# Which side chains suit a DUF952 domain? A minibinder followed mutant by mutant

The surface covered here is a mixed one: exposed aromatic rings and a leucine or two, ringed by acidic residues, a lysine and open backbone. It belongs to a DUF952 domain-containing protein from Gammaproteobacteria, and the binder is a 75-residue helical minibinder. Every structure and every binding outcome below was computed; nothing was measured at the bench.

Target sequence: MRGCVLLSFLLSTASLAGTTLYHIVSEQELATLTKDNVYTPLNFAKEGYIHFSKLSLIHYYANELYKGESAKKLFLLKVTFSDDDINLKWIGDNPDYYIGLDLSMVEQKTQFIKDQNNQWILPEQGL

Starting binder: MSERERRLRIAREADAADGNAPLSDEAIELIFEIARKRGKKLGASPNAQQRLFAEAKAALRGMSLEELREELERA

The predicted pose of the binder on its target:
């Protein structure tokens, strides 16, 4: 019965489904801080991690970190990590990634838009 | 729909997916101000500041607005 195989596959997929996390980056940062398809944020050499976020406060992070003065384009990188990824460390919902981000891991890159108040906002789709 | 309404909807849906009750705008603003003050004291980079926001959200989301205002004064 192919139904039994499908059920087994669905259970395996659910148990191996990772955690979808997000990272905000400007176009210039992505272009200047990527070497051999691996991105590290500006202070990575000192800090040793890339901070990732869940989505709930992403607009507040974008507008706090990129107050619209220097960035011309801002992107949201969507990455799904295996729950067993040894390079993630969790403190509550504060996941940090302790190696450079291979950009092939990015499943979606969504561009923020500006609203009428010059605030960064995600489009209706692309979440 | 206003930009504020879209932000709240996205936050509410993401919080619900994690099993969390939504935070009011006032609570979010107080939590962010607390985290901003903490980051200023530490000289936090943008990367570290974003971690401080996430830590403050996680640690403080159960507080009343009065408790958050008191925490802000202590920050």
């Amino acid at each position: 019965m192919r139904g039994c195989v499908l059920l087994s596959f669905l259970l395996s997929t659910a148990s191996l489904a990772g955690t979808t996390l997000y990272h905000i980056v400007s176009e210039q940062e992505l272009a200047t801080l990527t070497k051999d398809n691996v991105y590290t944020p500006l202070n990575f050499a000192k800090e040793g991690y890339i901070h990732f976020s869940k989505l709930s406060l992403i607009h507040y992070y974008a507008n706090e970190l990129y107050k619209g003065e220097s960035a011309k384009k801002l992107f949201l990188l969507k990455v799904t990590f295996s729950d067993d990824d040894i390079n993630l460390k969790w403190i509550g919902d504060n996941p940090d990634y302790y190696i450079g981000l291979d950009l092939s891991m990015v499943e979606q890159k969504t561009q923020f838009i500006k609203d009428q108040n010059n605030q960064w906002i995600l489009p209706e789709q692309g979440l | 729909m206003s930009e504020r309404e879209r932000r709240l909807r996205i936050a509410r849906e993401a919080d619900a997916a994690d099993g969390n009750a939504p935070l009011s705008d006032e609570a979010i603003e107080l939590i962010f101000e607390i985290a901003r003050k903490r980051g200023k004291k530490l000289g936090a980079s943008p990367n570290a500041q974003q971690r401080l926001f996430a830590e403050a959200k996680a640690a403080l989301r159960g507080m009343s607005l009065e408790e958050l205002r008191e925490e802000l004064e202590r920050a």

In the starting model, helix 1 of the binder ran along the target's Ser56 and Leu57 towards its C-terminal end, where binder arginines met Glu124. Helix 2 set Ile28 and Phe32 against the target's Leu57 and Tyr60. Helix 3 carried much of the polar contact: binder Asn47 and Arg51 reached the target's Tyr49, His51 and Asp96, while Gln50 and Phe53 lay near its Tyr61.

Mutations were made in pairs, so an outcome belongs to the pair unless another mutant separates them. Each mutant was compared with the reference, meaning the best design up to that point.

## 1. F32I and A48G

Phe32, in helix 2 of the binder, packed against the target's Leu57, Tyr60 and Tyr61. Ala48, in helix 3, only grazed the target's Glu47 and Tyr49. F32I swapped the ring for a branched aliphatic chain, and A48G removed a methyl group.

The mutant underperformed the reference in silico by a wide margin, and the reference stayed. The model could not place it reliably, so its new contacts are unknown. Losing an aromatic ring beside two tyrosines may have contributed.

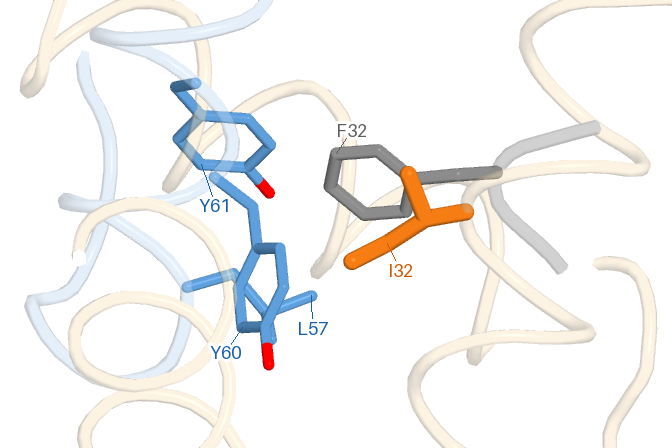
Close-up of F32I laid onto the earlier design's pose, with the old side chain gray, the new one orange and the target's Leu57, Tyr60 and Tyr61 blue. Each close-up shows one of several predicted models, with close polar atoms joined by dashes; the description keeps to bonds found in a majority of the models.

## 2. I28A and R51M

Ile28, in helix 2 of the binder, packed on the target's Leu57 and Tyr60. Arg51, in helix 3, lay against the target's Tyr49 and His51 and formed a salt bridge with Asp96. I28A trimmed the first side chain; R51M kept length at the second but dropped the charge.

This mutant was predicted to bind more weakly than the reference, which was retained. No dependable pose emerged. Methionine cannot pair with Asp96, a likely part of the cost, though I28A also removed nonpolar surface.

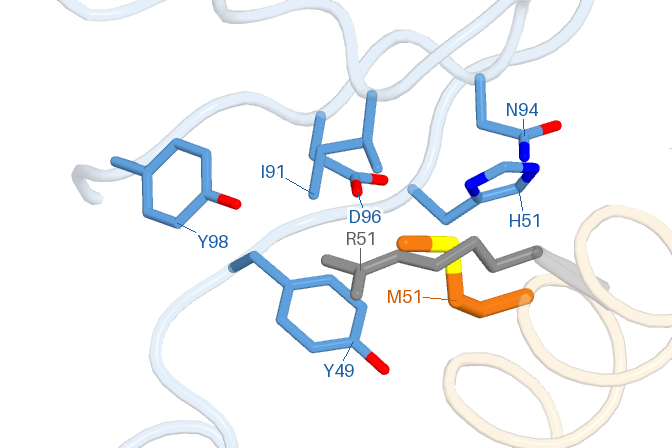
Close-up of R51M, with the target's Tyr49, His51, Ile91, Asn94, Asp96 and Tyr98.

## 3. D15P and R51K

Asp15, in helix 1 of the binder, hydrogen-bonded to the target's Ser56. Arg51 still held the target's Tyr49, His51 and Asp96. D15P removed the acid, while R51K exchanged one positive side chain for another.

The model rated this mutant about level with the reference, so neither mutation was carried forward. Lys51 kept all of Arg51's contacts, including the salt bridge, as its matching charge would allow. Pro15 made no lasting contact, and the pose shifted: binder Glu3, Arg6 and Arg9 lost contacts with the target's Asp115 and Glu124.

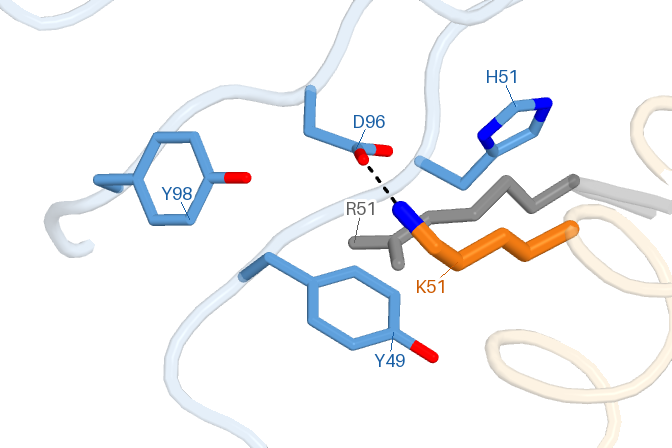
Close-up of R51K, with the target's Tyr49, His51, Asp96 and Tyr98.

## 4. A11K and F53K

Ala11, in helix 1 of the binder, sat at the edge of the target's Ser56. Phe53, in helix 3, packed on the target's Tyr61 and Glu64. Both mutations introduced lysine.

The mutant was far less likely to bind than the reference, by the model, and was set aside. Its pose was too uncertain to read. At position 53 a charged chain replaced a ring beside Tyr61, a plausible loss of nonpolar packing, but A11K could have mattered too.

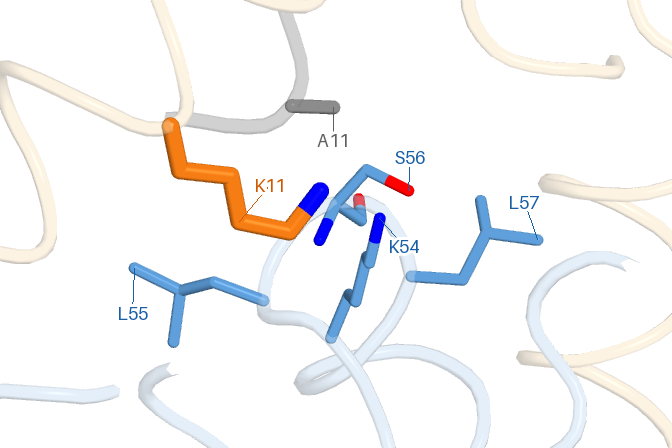
Close-up of A11K laid onto the earlier design's pose, with the target's Lys54, Leu55, Ser56 and Leu57.

## 5. R36P and G62D

Arg36, in helix 2 of the binder, formed a salt bridge with the target's Glu64. Gly62, in helix 3, had no lasting contact. R36P gave up the charge, and G62D added one away from the interface.

This mutant outperformed the reference in silico by a wide margin, so both mutations were carried forward. Neither new residue touched the target steadily. The pose shifted instead: binder Ile10 packed on the target's Tyr60, Ala14 reached Leu57, and Asn20 hydrogen-bonded to Asp93, while Glu3 and Arg6 let go of the target's C-terminal region. The contacts do not show which mutation helped, or how.

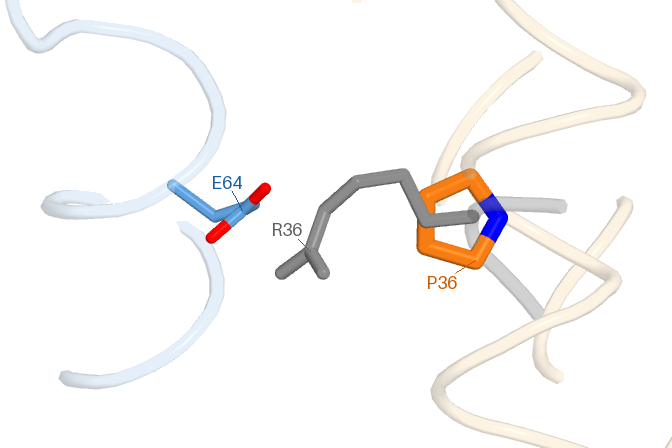
Close-up of R36P, with the target's Glu64.

## 6. I10F and S45L

In the new reference, Ile10 in helix 1 of the binder packed on the target's Tyr60, and Ser45, in the loop before helix 3, hydrogen-bonded to the target's Glu47. I10F put in a bulkier ring; S45L replaced a hydroxyl with a greasy chain.

The mutant was predicted to bind much more weakly, and the reference held. No trustworthy pose was available. Leucine's side chain cannot hydrogen-bond to Glu47, which may be part of the reason; the effect of I10F cannot be separated.

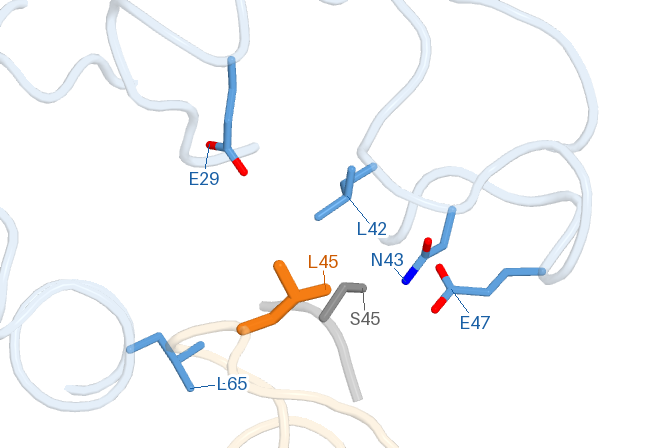
Close-up of S45L laid onto the earlier design's pose, with the target's Glu29, Leu42, Asn43, Glu47 and Leu65.

## 7. D18S and Q50V

Asp18, at the end of helix 1 of the binder, packed on the target's Lys54 and hydrogen-bonded to Ser56. Gln50, in helix 3, packed on the target's Tyr61 and Leu65. D18S removed a negative charge, and Q50V made a polar position nonpolar.

By the model, this mutant was much less likely to bind than the reference, which remained in place. Val50 touched the target's His51 and Tyr61 but lost Leu65, while Ser18 made no steady contact. The pose moved, and binder Ile10 came off Tyr60. An uncharged serine probably suited Lys54 less well than aspartate had.

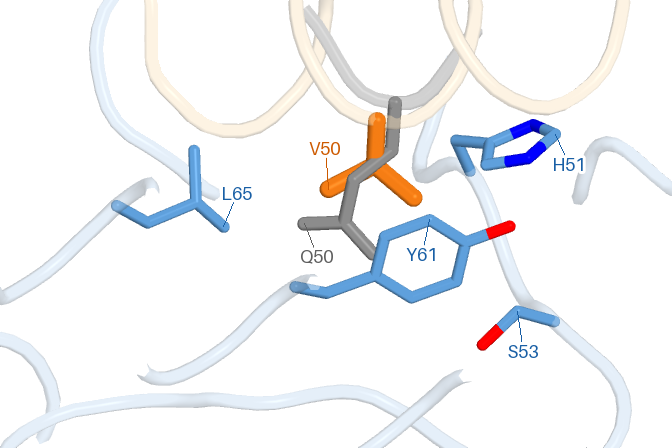
Close-up of Q50V, with the target's His51, Ser53, Tyr61 and Leu65.

## 8. N47T and A54M

Asn47, in helix 3 of the binder, packed on the target's Pro41 and Tyr49; its side chain hydrogen-bonded to Glu47 and to the backbone of Tyr49 and His51. Ala54, further along the helix, skimmed the target's His51, Ile91 and Asn94. N47T shortened the first side chain, and A54M greatly enlarged the second.

The mutant underperformed the reference in silico, again heavily, and was dropped. Its placement was unclear. Threonine has no amide to replace asparagine's, and methionine may have crowded a tight spot; the pair does not say which counted more.

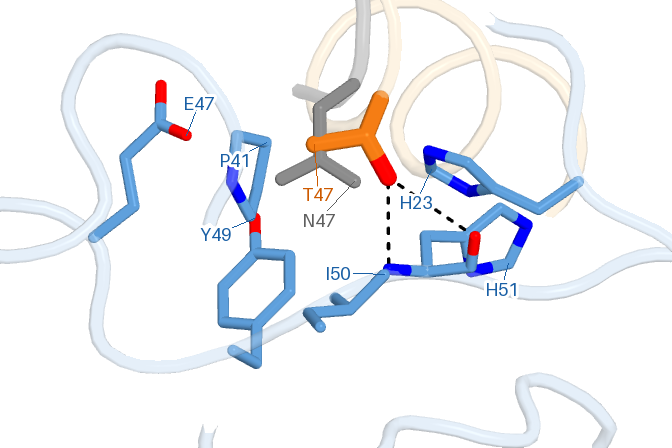
Close-up of N47T, with the target's His23, Pro41, Glu47, Tyr49, Ile50 and His51.

## 9. A14G and N47S

Ala14, in helix 1 of the binder, packed on the target's Ser56 and Leu57. Asn47 had the same network as before. A14G removed a methyl group, and N47S put a small hydroxyl where the amide had been.

A much weaker binder was predicted, and the reference was unchanged. The model settled on no reliable pose. Serine is polar but smaller than asparagine, so it may not have covered the same hydrogen bonds.

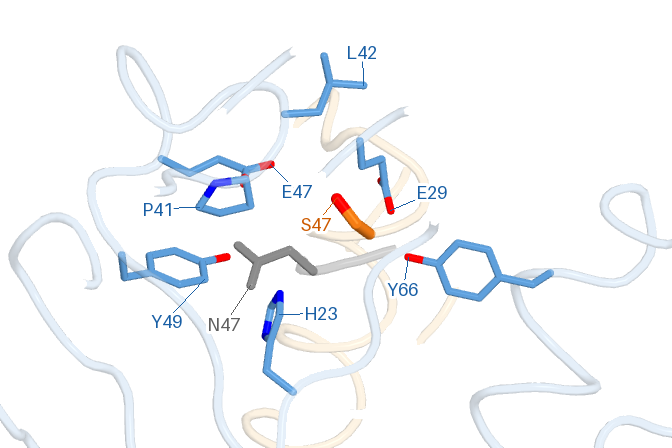
Close-up of N47S laid onto the earlier design's pose, with the target's His23, Glu29, Pro41, Leu42, Glu47, Tyr49 and Tyr66.

## 10. P46F and R51Y

Pro46, at the start of helix 3 of the binder, packed on the target's Leu65 and Tyr66. Arg51 touched the target's Tyr49, His51, Ile91 and Asp96, with its salt bridge to Asp96 intact. Both mutations brought in aromatic rings.

Measured against the reference, this mutant was far less likely to bind, by the model, so neither ring was kept. The new contacts could not be read with confidence. Tyrosine could still stack or pack, but it carries no positive charge for Asp96.

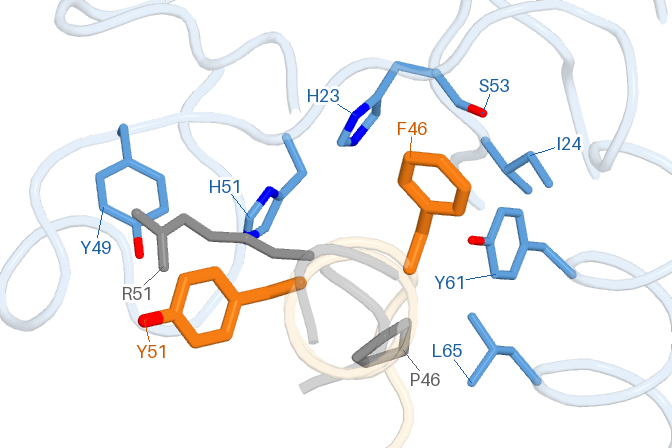
Close-up of P46F and R51Y, with the target's His23, Ile24, Tyr49, His51, Ser53, Tyr61 and Leu65.

## 11. Q50I and L60M

Gln50 packed on the target's Tyr61 and Leu65. Leu60, later in helix 3 of the binder, had no steady contact. Q50I introduced a branched nonpolar chain, and L60M exchanged one nonpolar residue for another.

The mutant was predicted to bind more tightly than the reference, a plain gain, and both mutations were carried forward. Ile50 kept Tyr61 and Leu65 and added His51; Met60 touched nothing steadily. Nearby, binder Asn47 moved from the target's Tyr49 onto His23, and Ser45 gained a backbone hydrogen bond to Glu47. A nonpolar chain probably suited the Tyr61 and Leu65 surface, although L60M was not tested alone.

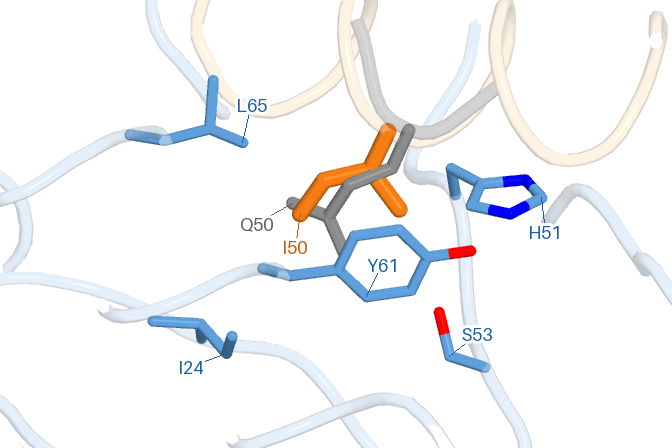
Close-up of Q50I, with the target's Ile24, His51, Ser53, Tyr61 and Leu65.

## 12. D18N and I50L

Asp18 packed on the target's Lys54 and hydrogen-bonded to Ser56, though its charge also lay near that of Asp93. Ile50 packed on the target's His51, Tyr61 and Leu65. D18N neutralized the acid, and I50L only moved the branch point of the side chain.

The model predicted much weaker binding than for the reference, which stood. Leu50 touched the same three residues, but Asn18 merely brushed Lys54. The pose shifted, and binder Ile10 and Ala14 lost Tyr60 and Leu57. Loss of the negative charge near Lys54 may have contributed.

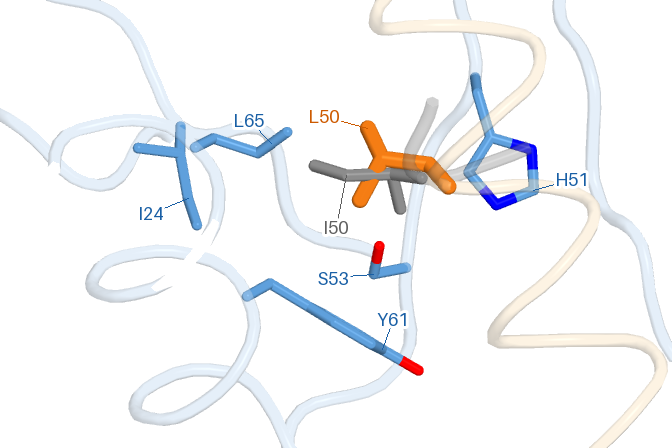
Close-up of I50L, with the target's Ile24, His51, Ser53, Tyr61 and Leu65.

## 13. Q49V and A54M

Gln49, in helix 3 of the binder, packed on the target's Leu65, and Ala54 lay close to the target's His51 and Asn94. Q49V made the first position nonpolar; A54M put a long chain at the second.

In silico, the mutant fell far short of the reference and was not adopted. No firm pose came out. Methionine's bulk at a close-fitting alanine position is one possible cause, but Q49V remains another.

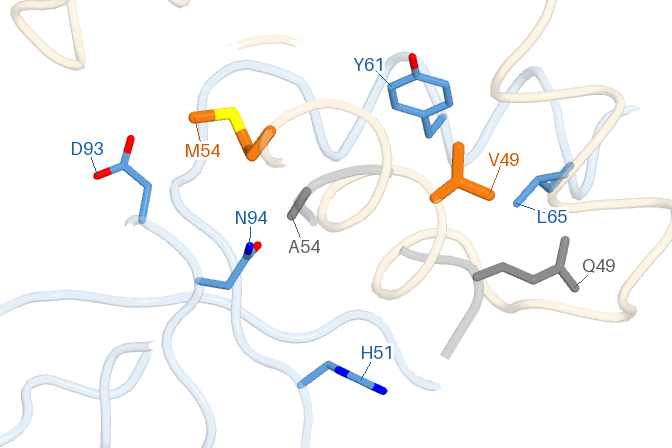
Close-up of A54M and Q49V, with the target's His51, Tyr61, Leu65, Asp93 and Asn94.

## 14. R51A and F53Y

Arg51 packed on the target's Tyr49, His51 and Asp96 and kept its salt bridge. Phe53 now packed on the target's Leu57, Tyr60 and Tyr61. R51A cut the arginine back to a methyl group, while F53Y added a hydroxyl to the ring.

The result was a much weaker predicted binder, leaving the reference as it was. The model's pose was not dependable. Alanine can neither reach nor pair with Asp96, which probably hurt; the share due to F53Y is unknown.

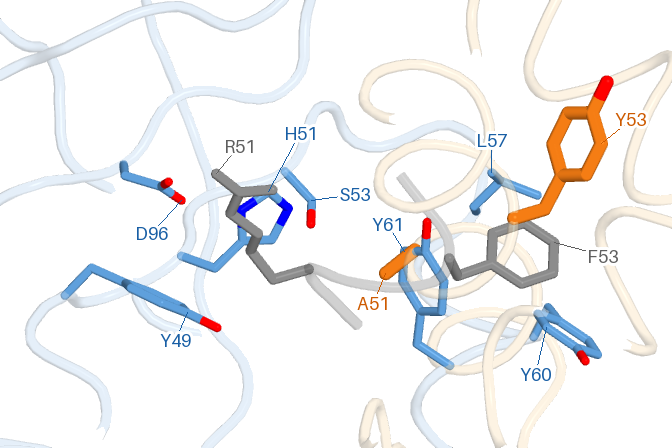
Close-up of R51A and F53Y laid onto the earlier design's pose, with the target's Tyr49, His51, Ser53, Leu57, Tyr60, Tyr61 and Asp96.

## 15. E55N and K57R

Glu55, in helix 3 of the binder, had no steady contact in this reference, and Lys57 packed on the target's Leu57. E55N removed a charge; K57R preserved one.

This mutant underperformed the reference in silico, though not drastically, and the reference was kept. Asn55 gained a hydrogen bond to the target's Asn94, and Arg57 still packed on Leu57. Elsewhere, binder Ala48 lost Glu47 and Phe53 lost Leu57. Those losses may have outweighed the new bond.

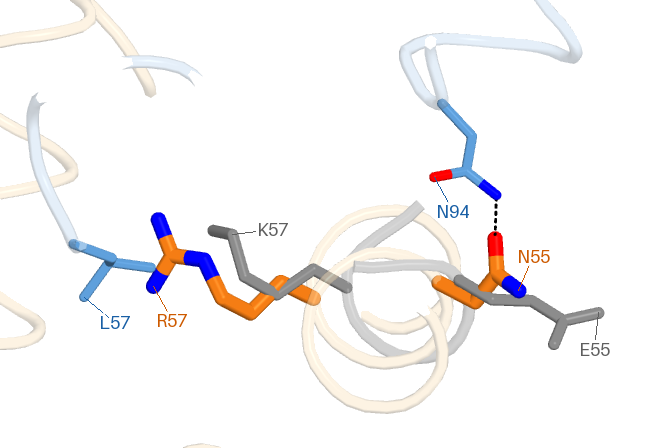
Close-up of K57R and E55N, with the target's Leu57 and Asn94.

## 16. F32Y and A54V

Phe32 packed on the target's Tyr60, and Ala54 sat near His51 and Asn94. F32Y added a hydroxyl to the ring, and A54V added branched bulk.

The mutant was far less likely to bind than the reference, by the model, and went no further. Its contacts could not be assigned. Tyrosine stays aromatic but is more polar, and valine is wider than alanine; either change could have disturbed the packing.

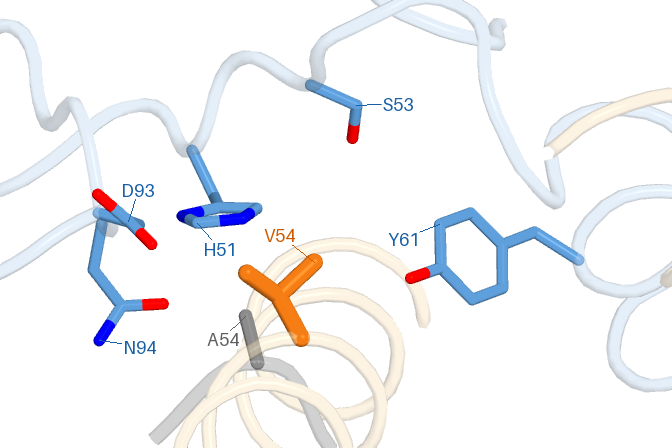
Close-up of A54V, with the target's His51, Ser53, Tyr61, Asp93 and Asn94.

## 17. A17N and A54D

Ala17, in helix 1 of the binder, was at the fringe of the target's Ser56, and Ala54 had its usual light contact with His51 and Asn94. Both mutations added polar groups, with A54D also adding a negative charge.

Binding was predicted to be much weaker than for the reference, which was retained. Yet Asp54 gained hydrogen bonds to the target's His51, Ser53 and Tyr61, while Asn17 made no steady contact. The contacts do not explain this outcome.

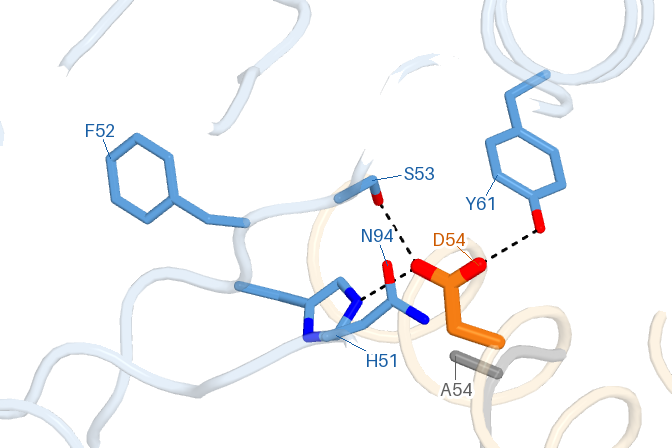
Close-up of A54D, with the target's His51, Phe52, Ser53, Tyr61 and Asn94.

## 18. N20G and R51S

Asn20, in the loop after helix 1 of the binder, hydrogen-bonded to the target's Asp93. Arg51 held Tyr49, His51 and Asp96. N20G removed the side chain altogether, and R51S left a short hydroxyl.

The mutant underperformed the reference in silico by a large margin and was discarded. No pose could be trusted. Glycine has no side chain to bond with Asp93, and serine has no charge for Asp96, so both mutations may have cost something.

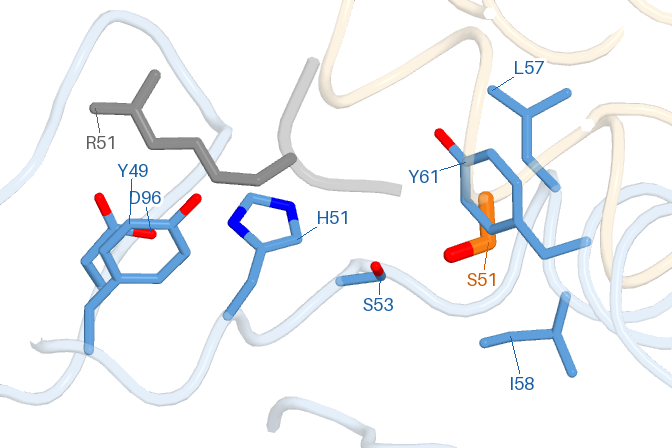
Close-up of R51S laid onto the earlier design's pose, with the target's Tyr49, His51, Ser53, Leu57, Ile58, Tyr61 and Asp96.

## 19. N20W and N47M

Asn20 hydrogen-bonded to the target's Asp93. Asn47 packed on the target's His23 and Pro41, and its side chain hydrogen-bonded to the backbone of Tyr49 and His51. N20W brought in a large ring, and N47M a nonpolar chain.

Much weaker binding than the reference's was predicted, so neither mutation was adopted. The binder sat differently on the target. Trp20 had no steady contact, and Met47 kept only His51. Methionine's side chain cannot replace asparagine's hydrogen bonds, a likely contributor.

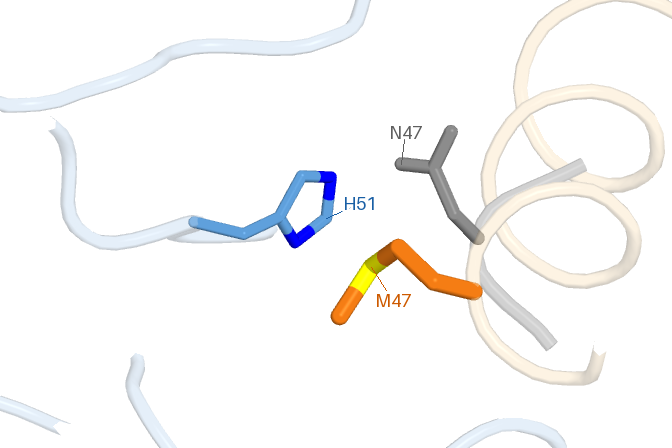
Close-up of N47M, with the old binder laid onto the new pose and the target's His51 shown.

## The final design and what this target wants

The best design overall was the reference set by Q50I and L60M, which also carried R36P and G62D. It was predicted to bind far more tightly than the starting binder.

Final binder: MSERERRLRIAREADAADGNAPLSDEAIELIFEIAPKRGKKLGASPNAQIRLFAEAKAAMRDMSLEELREELERA

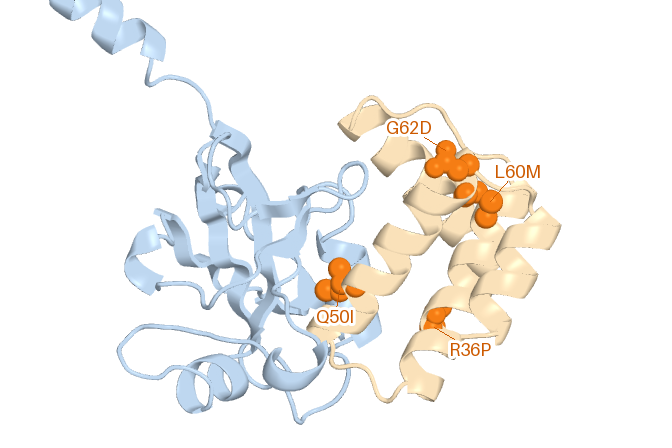
The whole final complex, with the target pale blue, the binder pale orange and the side chains that differ from the start shown as orange spheres.

The predictions favored a positive side chain at binder position 51, facing the target's Asp96. Lysine there came out about even, whereas methionine, tyrosine, alanine and serine all accompanied weaker predicted binding. At position 47 they favored asparagine, whose side chain bonded to the backbone of the target's Tyr49 and His51; threonine, serine and methionine all went with large losses.

Around the target's Leu57, Tyr60, Tyr61 and Leu65, the predictions favored nonpolar binder residues: phenylalanine at 32 and 53, and isoleucine at 10 and 50. Contact alone was not enough, since leucine at 50 touched the same residues in a mutant that fared far worse, alongside D18N. Position 54 seemed to want small alanine; methionine, valine and aspartate each came with a large predicted loss. Near the target's Lys54 and Asp93, aspartate at 18 and asparagine at 20 were the residues to keep.

What to avoid, then, was removing the charge at 51, replacing the amide at 47, or adding bulk or charge at 54. Because every mutant carried two mutations, these are patterns across pairs, not proven single effects. The large gain with R36P and G62D is a further caution: it came with a shifted pose, and no direct contact from either new residue explained it.